Mutations in a minibinder against a putative restriction endonuclease domain-containing protein

The target is a putative restriction endonuclease domain-containing protein from Myxococcota.

Target sequence, possibly a single domain: MVAKGSTNARAATRLVATLGGPFALGTSGLSGWVILVQPQLRFGTNLLTPDLAAWRRERLPKVPDVGVIRVAPDWTCDVLSNTTRALDHERKVPVYAREGVRHVWLIDYGARRLEGLRLHGARYVSAGAWENDAIVKAEPFDETEIDLSVLWAR

Starting binder: MFEFEEVAPGLYAAYFEDDGEYFLLFASENDSGLYVVLGAYILTDKEKIEEVIKKFVKKYKEYKKQ

This is the structural model for those sequences.
Amino acid sequence: MVAKGSTNARAATRLVATLGGPFALGTSGLSGWVILVQPQLRFGTNLLTPDLAAWRRERLPKVPDVGVIRVAPDWTCDVLSNTTRALDHERKVPVYAREGVRHVWLIDYGARRLEGLRLHGARYVSAGAWENDAIVKAEPFDETEIDLSVLWAR
Amino acid sequence: MFEFEEVAPGLYAAYFEDDGEYFLLFASENDSGLYVVLGAYILTDKEKIEEVIKKFVKKYKEYKKQ
Repeated sequence: MVAKGSTNARAATRLVATLGGPFALGTSGLSGWVILVQPQLRFGTNLLTPDLAAWRRERLPKVPDVGVIRVAPDWTCDVLSNTTRALDHERKVPVYAREGVRHVWLIDYGARRLEGLRLHGARYVSAGAWENDAIVKAEPFDETEIDLSVLWAR
Repeated sequence: MFEFEEVAPGLYAAYFEDDGEYFLLFASENDSGLYVVLGAYILTDKEKIEEVIKKFVKKYKEYKKQ
């Protein structure tokens, strides 16, 4: 049985590799972004830990000295590998919407599906959902093609 | 759930293998232990792992000099 953390770590790494790397060191496809691995996000009494979160560089020019981030990300990504993680994600979504997180990606490993959500007013609408081996351009990284087959374990 | 190892001063890499693929995730660490993603690679040739790490370390050192 594959460990849950191992599956999420592989999926997150595949995603970063596919996006072309958010390289703070140069002019990669995501050079205007700061991406954190499993950051602890603090919004009021809520503490949330997405698998990945990203900010436009000007919104997070210095990563804080303390272990929590109070600036709402521009993008979060969660990998759903089981029912417990799916329920946890459902609890996060209203908080993300209230805090103005514009883009939320949901990777359902079991269904081999990526869904991108976009904040519209006070709630999310689907900006697209793709399955299996689709080649996609998904907000907010839609200048980069994503080969979804890279995300799935064989 | 990343297991990072320092591969150069201030530069960390997490390494996984699965079904003939080798995953590398590069990050820097801030003072509070948060990992800032710098890049990632998936390789099918294990012998290229050291080459990729060396190239990334060189790139990182050049960046730090600026």

All structures and effects on binding described here come from computation, not from measurement.

The first variant changes binder phenylalanine 23 to isoleucine and alanine 40 to leucine. These strand residues lie against a target helix, Phe23 at Thr13 and Arg14, and Ala40 at Val16 and Ala17. Predicted affinity is far lower. No reliable complex emerges, and either mutation could be responsible.

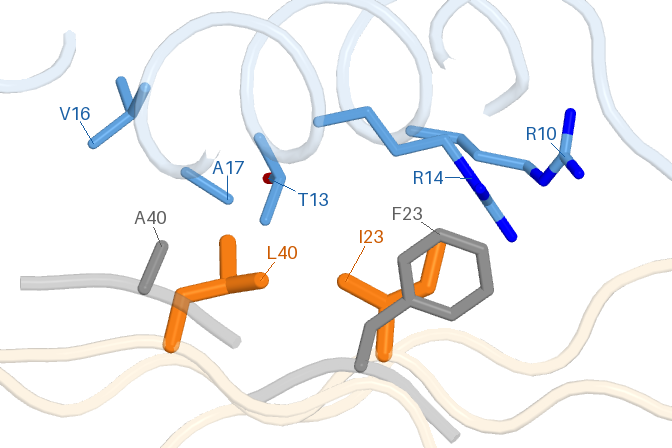
Alanine 40 to leucine and phenylalanine 23 to isoleucine near target Thr13, Arg14, Val16 and Ala17, with old side chains gray, new ones orange and target residues blue. Dashes in these pictures mark polar contacts in a single prediction; a bond that most other predictions lack is treated as absent in the text.

Three strand mutations come next: aspartate 18 to serine, leucine 24 to serine and leucine 38 to phenylalanine. Asp18 forms a salt bridge with target Arg10, while Leu24 grazes target Thr13 and Leu38 grazes target Pro22 to Ala24. Predicted affinity falls sharply. The binder's placement becomes uncertain, perhaps through the lost charge pair or disturbed packing within its own fold.

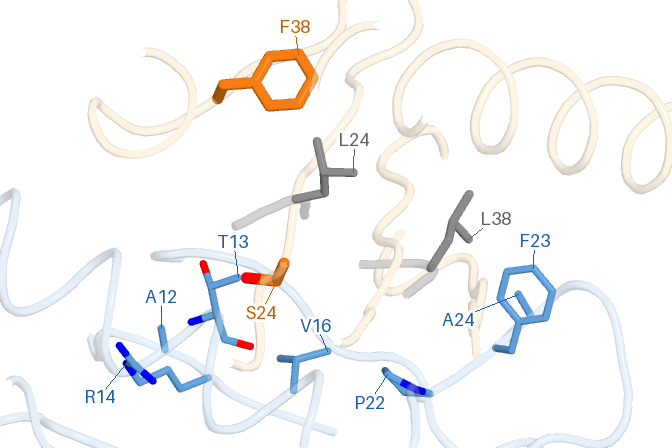
Leucine 38 to phenylalanine and leucine 24 to serine, overlaid on the earlier pose near target Thr13 and Phe23.

Phenylalanine 23 to lysine is paired with phenylalanine 56 to tyrosine. The first ring rests on target Thr13 and Arg14, and the second, in the binder's helix, on target Phe23 and Leu25. The pair has much lower predicted affinity. No dependable pose is found, and repulsion between lysine and target Arg14 may contribute.

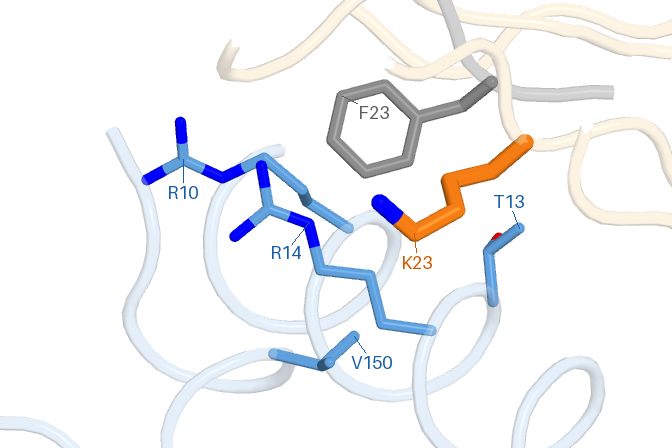
Phenylalanine 23 to lysine near target Arg10, Thr13 and Arg14.

Phenylalanine 16 to aspartate replaces a ring in the binder's second strand that covers target Ala9. Predicted affinity drops steeply. The complex is no longer modelled with confidence, probably because a small charged group cannot replace nonpolar packing.

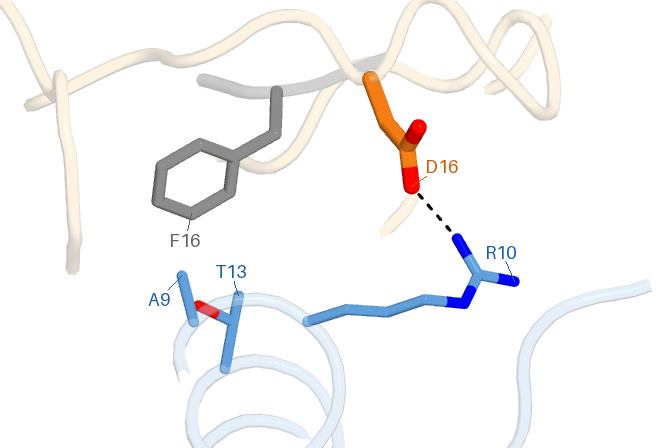
Phenylalanine 16 to aspartate near target Ala9, Arg10 and Thr13.

Alanine 40 to leucine is now tested alone, at the fourth strand's contact with target Val16 and Ala17. Predicted affinity is far lower. This mutation suffices to lose a credible pose, suggesting that there is little room between the strand and the target helix.

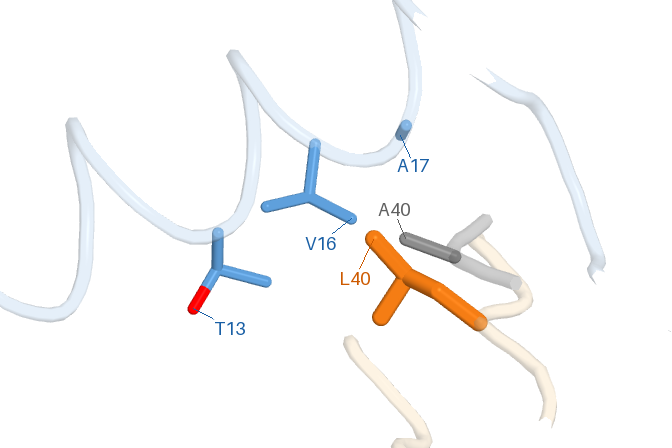
Alanine 40 to leucine near target Thr13, Val16 and Ala17.

In the third strand, leucine 25 to tyrosine alters a side chain touching target Val16. The result is much lower predicted affinity. The binder finds no convincing position, possibly because the larger, hydroxyl-bearing ring fits this nonpolar spot poorly.

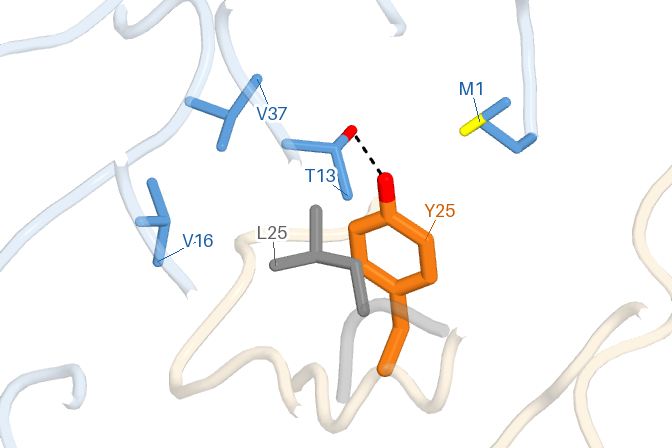
Leucine 25 to tyrosine near target Thr13, Val16 and Val37.

The next variant combines phenylalanine 23 to asparagine, tyrosine 35 to lysine and tyrosine 60 to tryptophan. Phe23 contacts target Thr13 and Arg14, Tyr35 pairs its backbone with target Val37, and helical Tyr60 has no lasting target contact. Predicted affinity is far higher, and this becomes the best design so far. Asn23 hydrogen bonds to target Arg14, Lys35 keeps the backbone pairing and leans on target Val37, and Trp60 reaches target Leu25. The polar bond and added nonpolar surface plausibly both help, but no mutation is isolated.

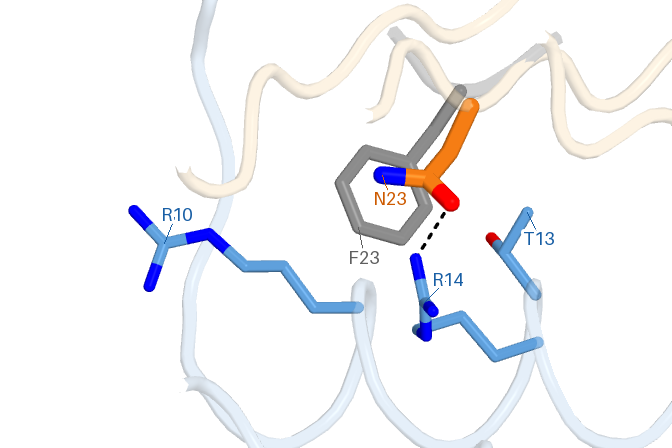
Phenylalanine 23 to asparagine near target Arg10, Thr13 and Arg14.

On that background, tyrosine 15 to alanine removes a second-strand ring lying against target Met1. Predicted affinity is higher, and the mutation is kept. Ala15 only brushes target Val2 and Ala3, while the binder's own Met1 settles against target Asn8, Ala9 and Gln38. Removing bulk may let the ends of both chains fit together better.

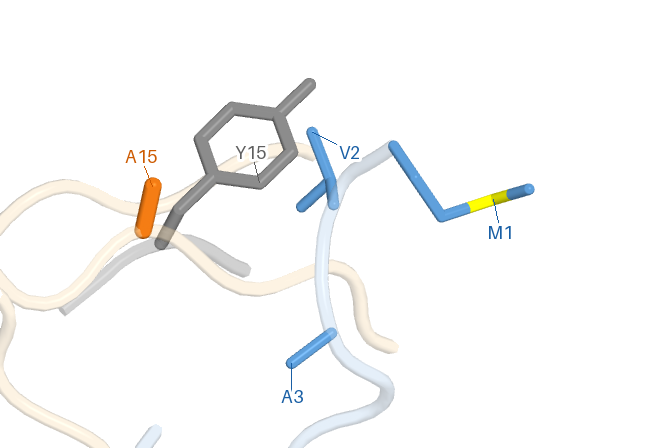
Tyrosine 15 to alanine near target Met1, Val2 and Ala3.

Aspartate 18 to glutamate, tyrosine 22 to tryptophan and asparagine 23 to tyrosine each enlarge a strand residue. Asp18 holds target Arg10 by a salt bridge and a backbone hydrogen bond, Tyr22 touches target Val2, and Asn23 bonds to target Arg14. Predicted affinity is far lower than for the best design so far. Tyr23 still bonds to Arg14, but Trp22 scarcely reaches Val2, and Glu18 bonds to the target backbone at Ser6. Glu18 and binder Glu21 lack salt bridges to Arg10, which binder Asp19 now takes up, so a rearranged charge network may be the cost.

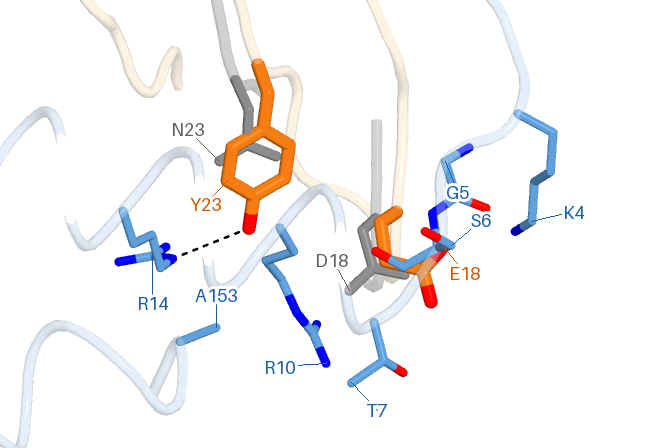
Aspartate 18 to glutamate and asparagine 23 to tyrosine near target Ser6, Arg10 and Arg14.

Asparagine 30 to methionine accompanies isoleucine 49 to valine. Asn30, in the third strand, hydrogen bonds to the backbone of target Pro64, and helical Ile49 contacts target Val2. Predicted affinity is lower. Met30 lies on target Val63 and Asp65 without that bond, Val49 nearly loses Val2, and binder Asp31 approaches the like-charged Asp65. Any of these could contribute.

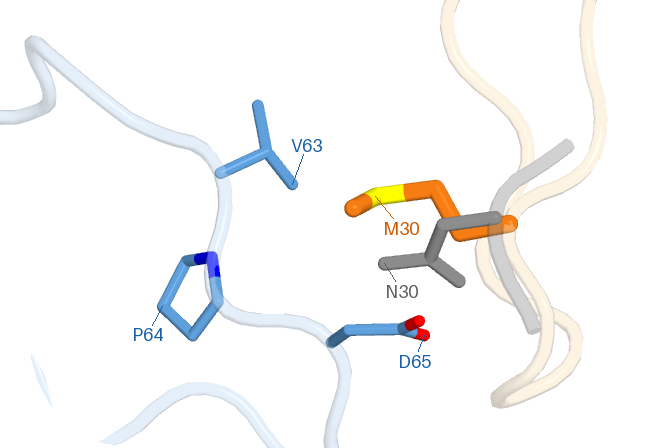
Asparagine 30 to methionine near target Val63, Pro64 and Asp65.

Another variant carries phenylalanine 2 to leucine, leucine 24 to lysine and phenylalanine 56 to tyrosine. Phe2, in the binder's opening loop, covers target Ala9 and Val37, Leu24 skims target Thr13, and Phe56 meets target Phe23. Predicted affinity falls a long way. With no trustworthy pose, the cause is unclear, although each mutation reduces nonpolar character or surface.

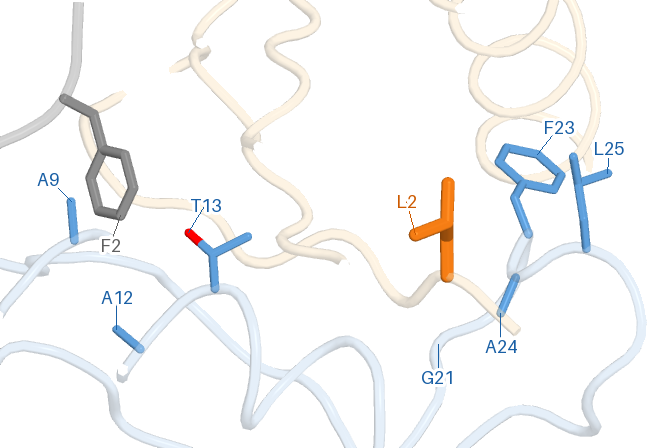
Phenylalanine 2 to leucine, overlaid on the earlier pose near target Ala9, Ala12 and Thr13.

Lysine 35 to alanine is combined with two helix mutations, lysine 46 to glutamate and phenylalanine 56 to glutamate. The original residues contact target Val37, Val2 and Phe23, respectively. Predicted affinity is much lower. Those contacts persist, but binder Leu34 and Val37 both leave target Leu36. Placing a charge against target Phe23 is a plausible penalty, though it is not tested alone.

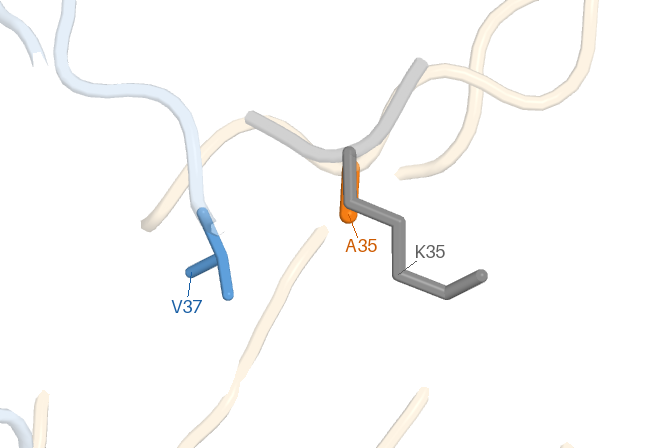
Lysine 35 to alanine beside target Val37.

Aspartate 18 to glutamate and asparagine 23 to tyrosine return without the mutation at 22, again replacing partners of target Arg10 and Arg14. Predicted affinity is far lower, so the earlier loss does not require Trp22. Glu18 keeps the salt bridge this time, but its backbone bond is missing. Tyr23 spreads onto Arg10, and binder Glu21 again loses that arginine, suggesting that longer side chains crowd this site.

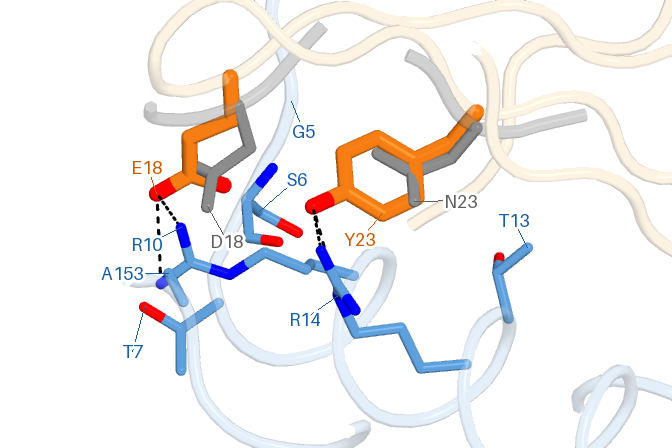
Aspartate 18 to glutamate and asparagine 23 to tyrosine near target Arg10, Thr13 and Arg14.

Leucine 38 to isoleucine changes a fourth-strand residue whose backbone hydrogen bonds to that of target Phe23. Despite the similar chemistry, predicted affinity is far lower. The bond disappears, and neighbouring binder Val37 loses target Leu36. A different side-chain shape may shift the strand, although these modest contact changes hardly explain so large an effect.

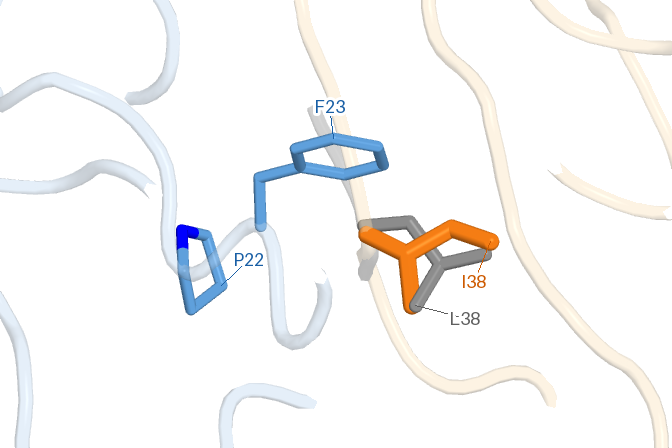
Leucine 38 to isoleucine near target Pro22 and Phe23.

Aspartate 18 to asparagine and phenylalanine 56 to tyrosine alter the contacts with target Arg10 and Phe23. The variant has lower predicted affinity. Asn18 bonds to the backbone of target Gly5, and Tyr56 to that of target Phe23. These additions apparently do not offset the lost salt bridge and the withdrawal of binder Leu34 from target Gly67 and Ile69.

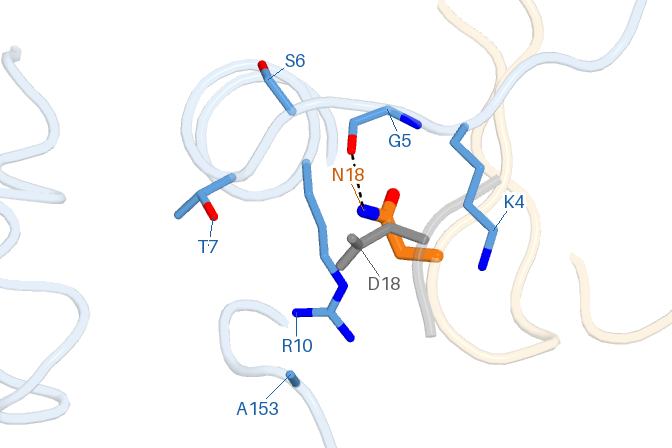
Aspartate 18 to asparagine near target Gly5 and Arg10.

Two loop mutations follow, methionine 1 to serine and aspartate 31 to proline. Binder Met1 touches target Asn8, Ala9, Gln38 and Asp51, whereas Asp31 has no persistent partner. Predicted affinity is essentially unchanged, and the variant is not retained. Ser1 makes a backbone hydrogen bond to target Ser6, binder Phe2 gains target Gln38, and Pro31 stays clear of the target. The new contacts may compensate for the methionine.

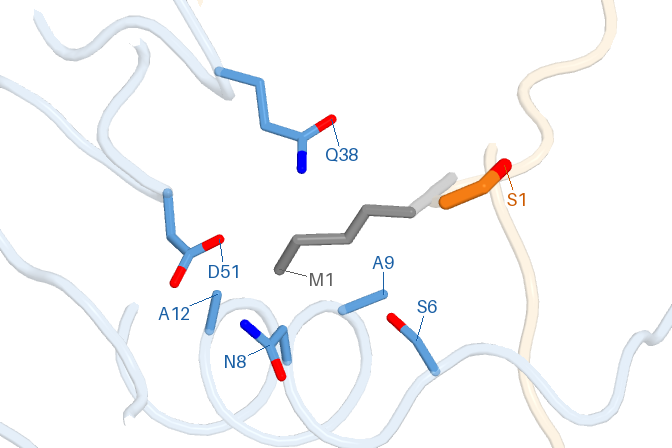
Methionine 1 to serine near target Ser6, Asn8, Ala9 and Gln38.

In the second strand, alanine 15 to serine joins aspartate 18 to proline. Ala15 lightly touches target Val2 and Ala3, and Asp18 grips target Arg10. A large fall in predicted affinity follows. Ser15 contacts Val2, but Pro18 has no stable target contact. Proline lacks both the charge and the backbone NH of aspartate, making it the likelier cause.

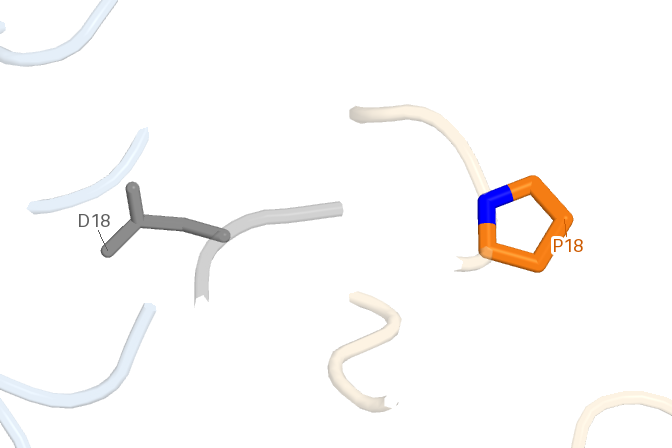
Aspartate 18 to proline, with the old binder overlaid on the new pose and no target residue near enough to draw.

Glutamate 3 to aspartate is paired with lysine 46 to glutamate. Glu3, in the opening loop, grazes target Ala3, and helical Lys46 rests on target Val2. Predicted affinity is higher, and both mutations are kept. Asp3 makes no steady contact, while Glu46 hydrogen bonds to the backbone of target Met1 and Val2. A carboxylate probably suits this amino terminus, although Glu46 is never isolated and makes no such bonds in the earlier variant containing Ala35 and Glu56.

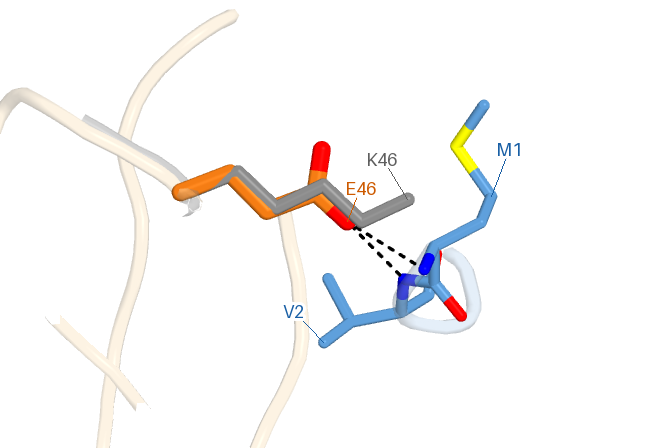
Lysine 46 to glutamate beside target Met1 and Val2.

This last variant is the best overall, with far higher predicted affinity than the starting design and a confidently modelled interface. It carries Asp3, Ala15, Asn23, Lys35, Glu46 and Trp60.

Final binder: MFDFEEVAPGLYAAAFEDDGEYNLLFASENDSGLKVVLGAYILTDEEKIEEVIKKFVKKWKEYKKQ

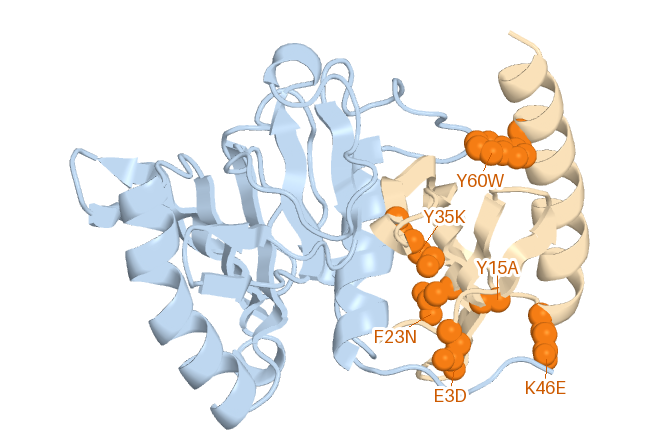
The final complex, with the target pale blue, the binder pale orange and mutated side chains as orange spheres.

The predictions favor a binder whose fourth strand pairs, through Lys35 and Val37, with the backbone of target Val37 and Ile35, while Leu34 and Val36 cover target Leu36. Single mutations support keeping Phe16 over target Ala9, leucine at 25 and 38, and small residues at 15 and 40. Evidence from combined mutations favors compact polar partners for target Arg10 and Arg14, namely Asp18 and Asn23, with Glu21 nearby. It also favors Phe56 and Trp60 near target Leu25, Asn30 at the target Pro64 backbone and Glu46 at the target's amino terminus. The clearest changes to avoid are a bulky residue at 15, 25 or 40, aspartate at 16 and isoleucine at 38. Every variant replacing Asp18 or Phe56 also has lower predicted affinity, though always in company with other mutations.